Antibody variants against Q58428

The target is the protein with UniProt accession Q58428, or a domain of it: SGGKDINYIEVNYEIKKGSLFPPGFVDCNENISYNDEVVLIKDDTFLGIGRALMSGFEMKKAKHGALVNIRNVKS

The starting antibody Fv is: VH: QITLKESGPTLVKPTQTLTLTCSFSGFSLTTSGMGVGWIRQPPGKALEWLALIDYDDDKYHTTSLKTRLTISKDTSKNQVVLTMTNMDPVDTATYYCARMYYDFYSGSFYFDYWGQGTTVTVSS VL: ELVLTQPPSVSAAPGQKVTISCSGSSINIENNYVSWYQQLPGTAPKLLIYDNNKRPSGIPDRFSGSKSGTSATLGITGLQTGDEADYYCGTWDSKRRGYVFGGGTELTVL

Co-folded model of the target and the binder:
Amino acid sequence: SGGKDINYIEVNYEIKKGSLFPPGFVDCNENISYNDEVVLIKDDTFLGIGRALMSGFEMKKAKHGALVNIRNVKS
Amino acid sequence: QITLKESGPTLVKPTQTLTLTCSFSGFSLTTSGMGVGWIRQPPGKALEWLALIDYDDDKYHTTSLKTRLTISKDTSKNQVVLTMTNMDPVDTATYYCARMYYDFYSGSFYFDYWGQGTTVTVSS
Amino acid sequence: ELVLTQPPSVSAAPGQKVTISCSGSSINIENNYVSWYQQLPGTAPKLLIYDNNKRPSGIPDRFSGSKSGTSATLGITGLQTGDEADYYCGTWDSKRRGYVFGGGTELTVL
Repeated sequence: SGGKDINYIEVNYEIKKGSLFPPGFVDCNENISYNDEVVLIKDDTFLGIGRALMSGFEMKKAKHGALVNIRNVKS
Repeated sequence: QITLKESGPTLVKPTQTLTLTCSFSGFSLTTSGMGVGWIRQPPGKALEWLALIDYDDDKYHTTSLKTRLTISKDTSKNQVVLTMTNMDPVDTATYYCARMYYDFYSGSFYFDYWGQGTTVTVSS
Repeated sequence: ELVLTQPPSVSAAPGQKVTISCSGSSINIENNYVSWYQQLPGTAPKLLIYDNNKRPSGIPDRFSGSKSGTSATLGITGLQTGDEADYYCGTWDSKRRGYVFGGGTELTVL
């Protein structure tokens, strides 16, 4: 409901450093731009930080290829 | 067991439309994770990916040729068709079709089986 | 300009080893799986390495793959004259939303 201008990406699994691919993607702020810093969340819980490899709009439609470079994972 | 074969004209004239068919066996485009791509190679030059179509009928085309390329499939015939409009002598190349494999869980992606290729010459 | 850069040629004697590099960026090599394809003279390409470092059935273990950052490397040990071929790296490019190949590397076994 209160989703704001935060560059969030919602995932369906416990992430690790590497790449986020479409099967793990749930939803995102579509206003994310290529190369933006993004926060990865699952069930409203912060999981880590990454860098966008495409726009949020494109992420919601992508079937192939890495969406995010996951740089840091909360321990 | 898995095979792909390209067919179509070997000589076309400038401005004509090229239609190539990839006939394959040993897999089906109704199977999740399967697809077929087209790659060309001008004489003595590098491979250039052109287009692909997957089991879910999603289509991708190389940006530079997007307006000239159309890709479609007939899953009942195990065929994929590439159409390329407004052919030019620089489009002279060997055209390959190849099976694309996509791992639904990992996002893995590669071309694991290739046809023998068909050489298309564009000349007046 | 090529999206993925490979050396145009490499050479070594039978029994030796070589490496072939493939340089790209974060939108392709770094974050997507890299494959290597072998093209023997006059033949179609054949998958040699997939998922950065895995070999399909039938490919001997003297062929290996690795990746570090935006660069991938194909390694070939125990070179044989039958290894003379062109080698291409390939990967998905997330921004271009399509597949890209490197420019190819011609291997000569002296």

All structures and changes in binding described here are predicted by computation rather than measured.

The first mutant, p.Asn32Leu in the light chain (LC; each chain is numbered sequentially), is predicted to be strongly deleterious. In the parent, the best design so far, LC Asn32 sits in CDR-L1 and hydrogen bonds to the backbone of target Ala66. Leucine is similar in size, but its side chain cannot make that bond, which may be why the mutant has no reliable binding pose.

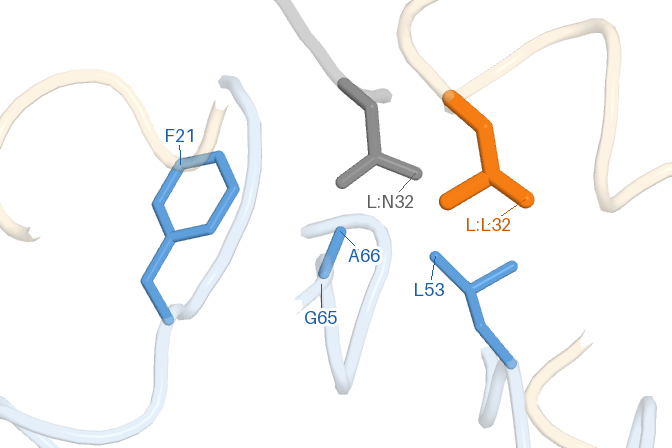
LC p.Asn32Leu beside target Phe21, Leu53, Gly65 and Ala66, with the old side chain gray, the new one orange and target residues blue. Only one of the repeated predictions is pictured each time, with dashes for its possible hydrogen bonds; the description keeps to bonds found in a majority of the models.

In CDR-L3, LC p.Lys95Phe is predicted to be neutral. Lysine already rests against target Tyr34, and phenylalanine does the same. Contacts appear elsewhere, including a salt bridge from LC Arg97 to target Glu58, but they bring no clear gain and the parent stays.

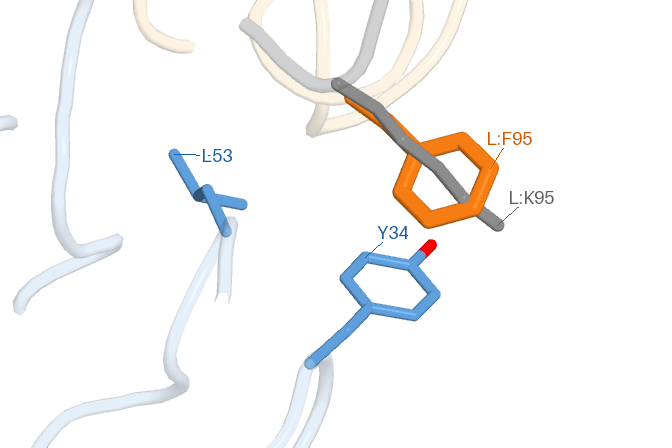
LC p.Lys95Phe with target Tyr34 and Leu53.

A larger ring at that position, LC p.Lys95Trp, is also predicted to be neutral. Tryptophan lies against target Tyr34, and the LC Arg97 salt bridge appears again. More aromatic surface alone does not seem to help, and lysine is retained.

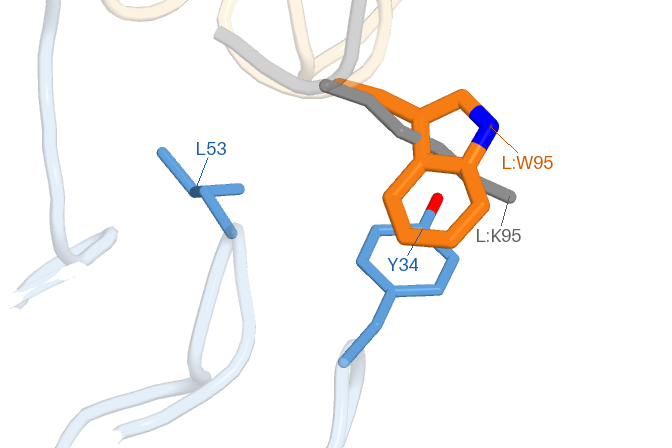
LC p.Lys95Trp with target Tyr34 and Leu53.

LC p.Lys95Tyr is predicted to be beneficial, and this mutant becomes the parent. Tyrosine keeps the contact with target Tyr34, while LC Arg97 now packs against target Glu58 as well as forming the salt bridge. Since the neutral mutants had that bridge too, the extra packing or the tyrosine hydroxyl is a likelier explanation, although no hydrogen bond from the hydroxyl to the target is seen.

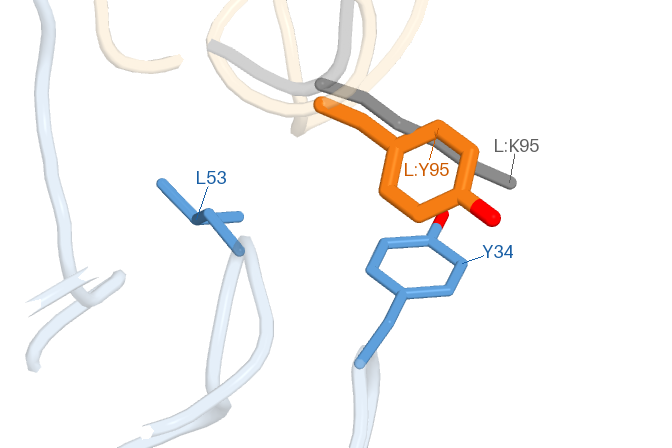
LC p.Lys95Tyr with target Tyr34 and Leu53.

The double mutant LC p.Asn32Tyr + LC p.Arg97Glu is predicted to be strongly deleterious. It cannot be placed on the target with confidence. Tyrosine replaces the small amide that bonded to target Ala66, and glutamate turns an attraction to target Glu58 into a likely repulsion. Either mutation could be responsible, and neither is kept.

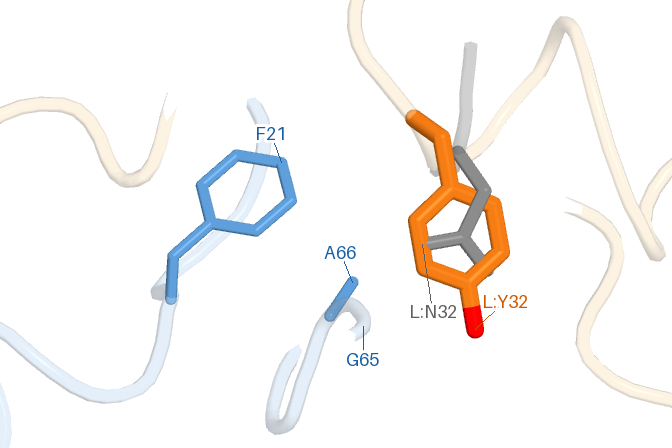
LC p.Asn32Tyr with target Phe21, Gly65 and Ala66.

For LC p.Tyr95Val, the predicted effect is deleterious. Valine still touches target Tyr34, but LC Arg97 stops packing against target Glu58, and heavy chain (HC) Asp54 loses its hydrogen bond to target His64. New packing elsewhere does not compensate. A short, branched side chain may support this edge of the interface less well than tyrosine, which stays.

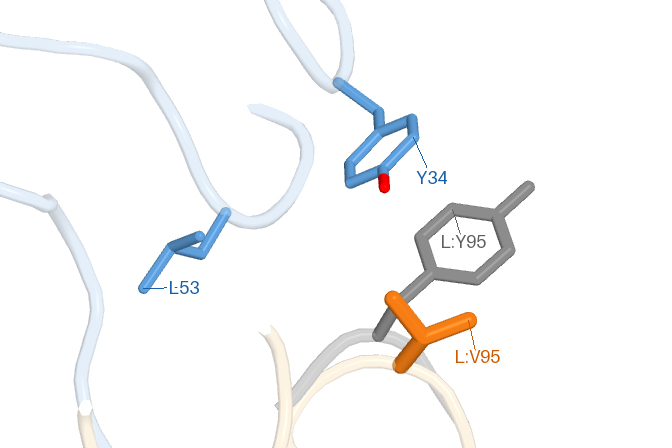
LC p.Tyr95Val with target Tyr34 and Leu53.

Together, HC p.Met100Glu + LC p.Ile27Ser are predicted to be beneficial, and both pass into the parent. In CDR-H3, methionine only grazed target His64, whereas glutamate hydrogen bonds to it and the bond from HC Asp54 disappears. In CDR-L1, serine gives up isoleucine's packing against target Tyr34 and Leu53, keeping only a faint contact with the latter. A carboxylate is a good partner for a histidine ring NH, so the new bond is a plausible source of the gain, but the two mutations are not tested separately.

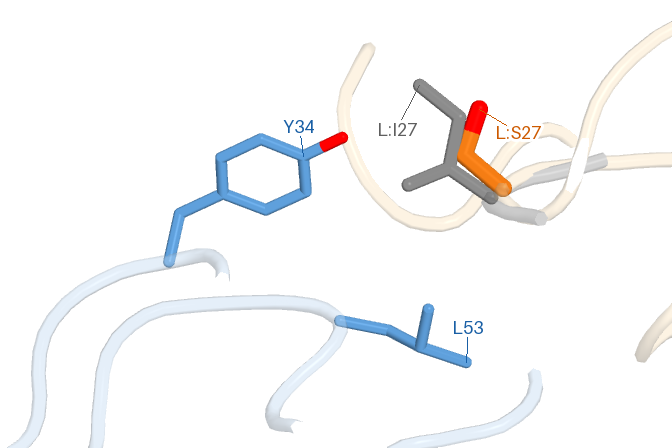
LC p.Ile27Ser with target Tyr34 and Leu53.

HC p.Asp54Glu + HC p.Phe109Glu is predicted to be neutral and is not carried forward. At HC 54, in CDR-H2, either acid scarcely reaches target His64. At HC 109, in CDR-H3, glutamate keeps phenylalanine's packing against that histidine and adds a hydrogen bond. However, HC Glu100 loses its own bond to it, and LC Arg97 comes close to the like-charged target Lys61. The gains and losses may simply cancel.

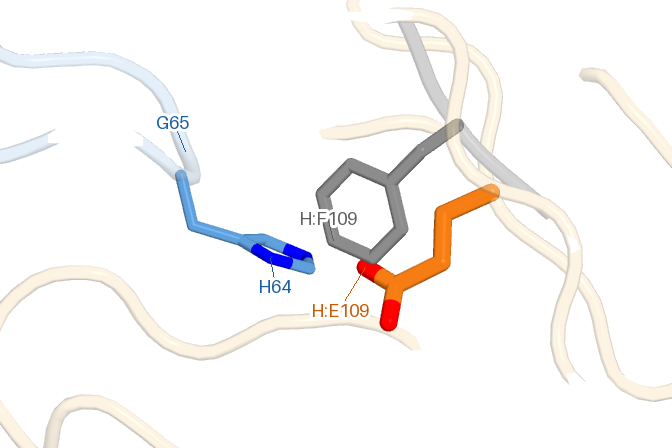
HC p.Phe109Glu with target His64 and Gly65.

The pair HC p.Glu100Met + LC p.Asn32Glu is predicted to be strongly deleterious and is set aside. It replaces side chains that hydrogen bonded to target His64 and the Ala66 backbone, and no dependable pose emerges. Earlier parents were modelled in place with methionine at HC 100, so suspicion falls on LC 32. Glutamate is longer than asparagine and, when charged, cannot donate a hydrogen bond.

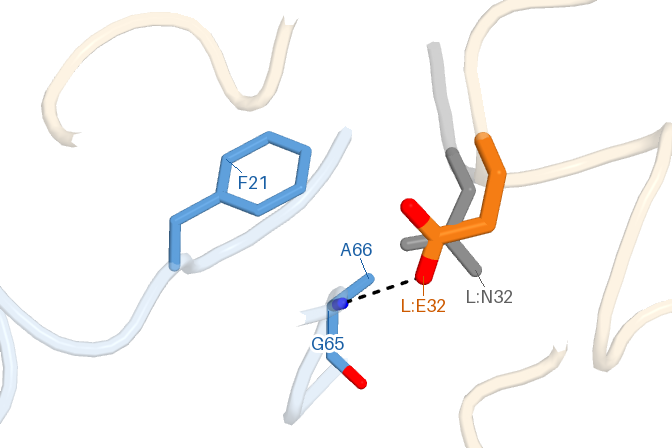
LC p.Asn32Glu with target Phe21, Gly65 and Ala66.

Combining HC p.Leu52Thr + HC p.Tyr102Asp is predicted to be deleterious, so the parent stands. Neither residue at HC 52, in CDR-H2, makes a lasting target contact. In CDR-H3, HC Tyr102 lay against target Lys63 and His64 and bonded to the Lys63 backbone. Aspartate contacts only the histidine, gaining a hydrogen bond to it as HC Glu100 loses one. Giving up the ring's reach for an exchange of bonds may be the cost, though an indirect effect of threonine is possible.

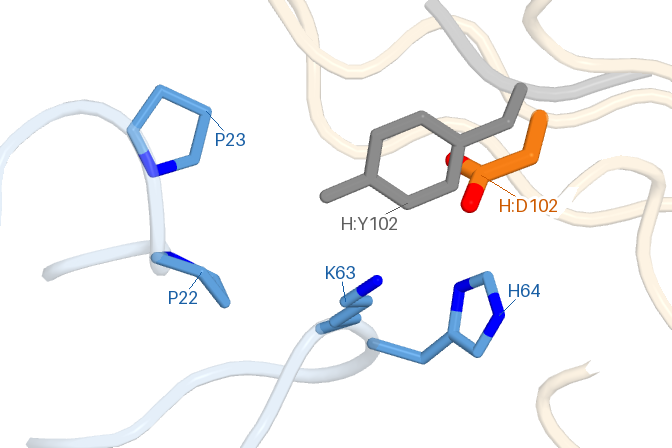
HC p.Tyr102Asp with target Pro22, Pro23, Lys63 and His64.

Within CDR-H3, HC p.Phe104Tyr + HC p.Phe109Asp is predicted to be beneficial and becomes the parent. HC Phe104 only brushed target Pro23, but tyrosine settles against target Pro22, Pro23 and Lys63. Aromatic rings generally pack well with proline. HC Asp109 trades packing against target His64 for a hydrogen bond, while HC Glu100 loses its bond to that residue. HC Tyr102 also shifts its backbone bond from target Lys63 to Gly65. The proline contacts are an appealing explanation, but the credit belongs to the pair.

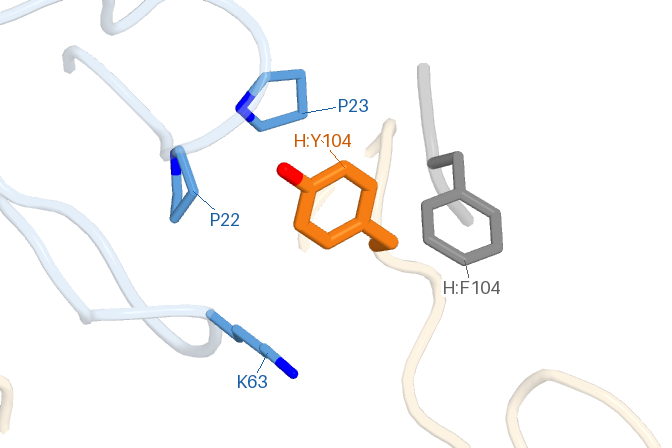
HC p.Phe104Tyr with target Pro22, Pro23 and Lys63.

HC p.Tyr104Ile + LC p.Tyr95Lys is predicted to be strongly deleterious, and both tyrosines stay. Isoleucine keeps just a glancing contact with target Pro23. Neighbouring HC Tyr105 comes away from that proline, and HC Tyr102 and Asp109 lose their hydrogen bonds, suggesting that much of CDR-H3 is disturbed. Lysine at LC 95 still meets target Tyr34, but it undoes an earlier beneficial mutation, so both changes probably contribute.

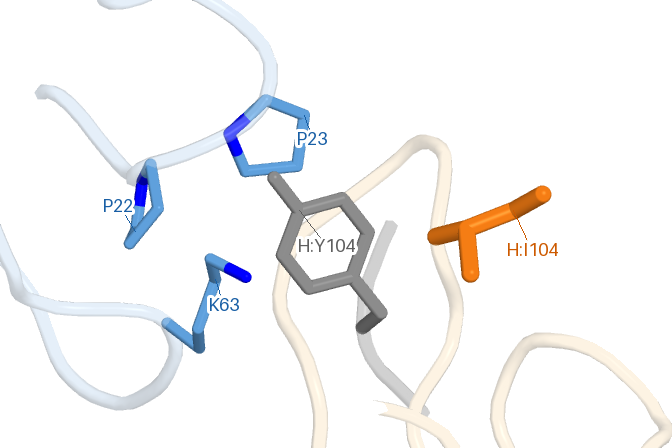
HC p.Tyr104Ile with target Pro22, Pro23 and Lys63.

The CDR-L3 mutation LC p.Ser94Ile is predicted to be strongly deleterious and is dropped. Serine hydrogen bonds to the backbone of target Ala66, whereas isoleucine can only press against that residue. HC Tyr104 also loses its packing with target Pro22 and Lys63, and HC Tyr102 its bond to target Gly65. New contacts around target His64 do not make up for this. A small polar side chain here seems to help seat both chains.

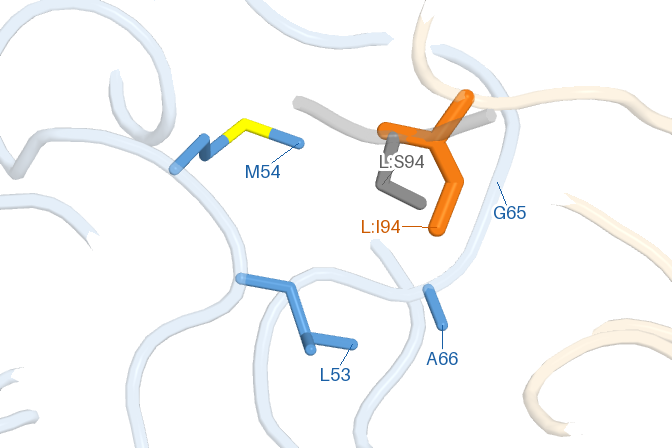
LC p.Ser94Ile with target Leu53, Met54, Gly65 and Ala66.

With HC p.Glu100Tyr + HC p.Tyr102Ser, the predicted effect is slightly deleterious, leaving the parent in place. The new tyrosine packs against target His64, which HC Glu100 now hardly reaches. Serine at HC 102 loses most contact with that histidine, along with the bond to the target Gly65 backbone. HC Asp54 takes over from Asp109 in bonding to the histidine. One ring may partly substitute for the other, which would explain the small cost.

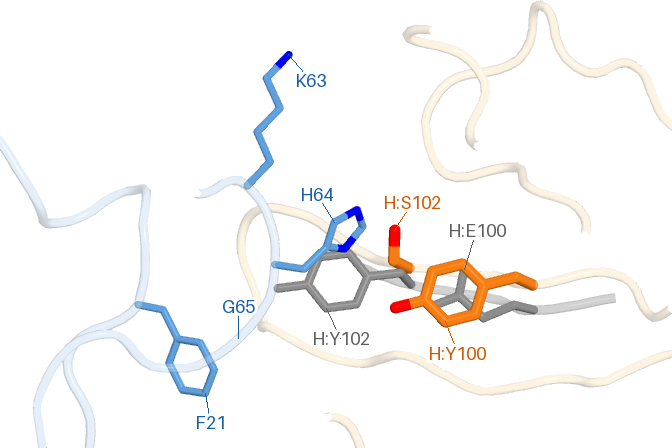
HC p.Glu100Tyr + HC p.Tyr102Ser with target Phe21, Lys63, His64 and Gly65.

The best design overall carries HC p.Met100Glu + HC p.Phe104Tyr + HC p.Phe109Asp + LC p.Ile27Ser + LC p.Lys95Tyr. Relative to the start, this set is predicted to be strongly beneficial, and the interface is modelled with confidence.

Its sequence is: VH: QITLKESGPTLVKPTQTLTLTCSFSGFSLTTSGMGVGWIRQPPGKALEWLALIDYDDDKYHTTSLKTRLTISKDTSKNQVVLTMTNMDPVDTATYYCAREYYDYYSGSDYFDYWGQGTTVTVSS VL: ELVLTQPPSVSAAPGQKVTISCSGSSSNIENNYVSWYQQLPGTAPKLLIYDNNKRPSGIPDRFSGSKSGTSATLGITGLQTGDEADYYCGTWDSYRRGYVFGGGTELTVL

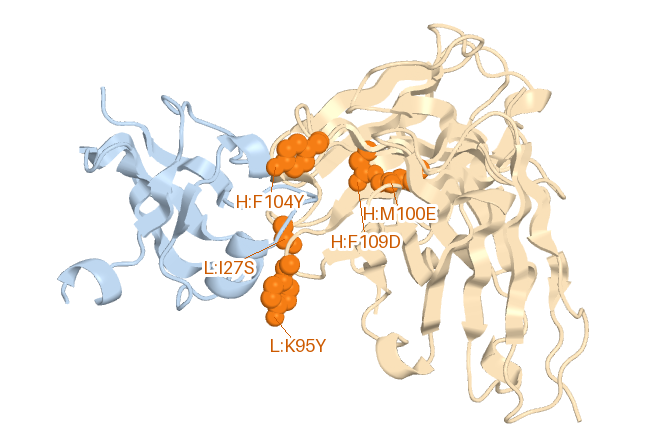
The whole final complex, with the target pale blue, the antibody pale orange and the side chains that differ from the start as orange spheres.

The predictions favor a binder that meets the target loop from Lys63 to Ala66 with well-placed polar groups. Small hydrogen-bonding side chains, LC Asn32 and Ser94, hold the target Ala66 backbone. HC Asp109 bonds to target His64, and HC Asp56 and Asp58 form salt bridges with target Lys63. Beyond that loop, LC Asn31 bonds to target Ser19, and LC Arg97 pairs with target Glu58.

Aromatic rings supply much of the packing: HC Tyr102 and LC Trp92 against target His64, HC Tyr104 and Tyr105 at the target's Pro22–Pro23 patch, and LC Tyr95 against target Tyr34, where tyrosine is favored over the other rings tried. HC 56, 58 and 105 and LC 31 and 92 are never mutated, so their roles rest on modelled contacts alone.

The predictions argue against replacing LC Asn32 or putting a bulky hydrophobic residue at LC 94. Less directly, from paired mutations, they disfavor reversing the charge at LC 97 or removing the rings at HC 102 and 104. Extra acids around target His64 tend to take over one another's hydrogen bond, so their benefits should not be expected to add up.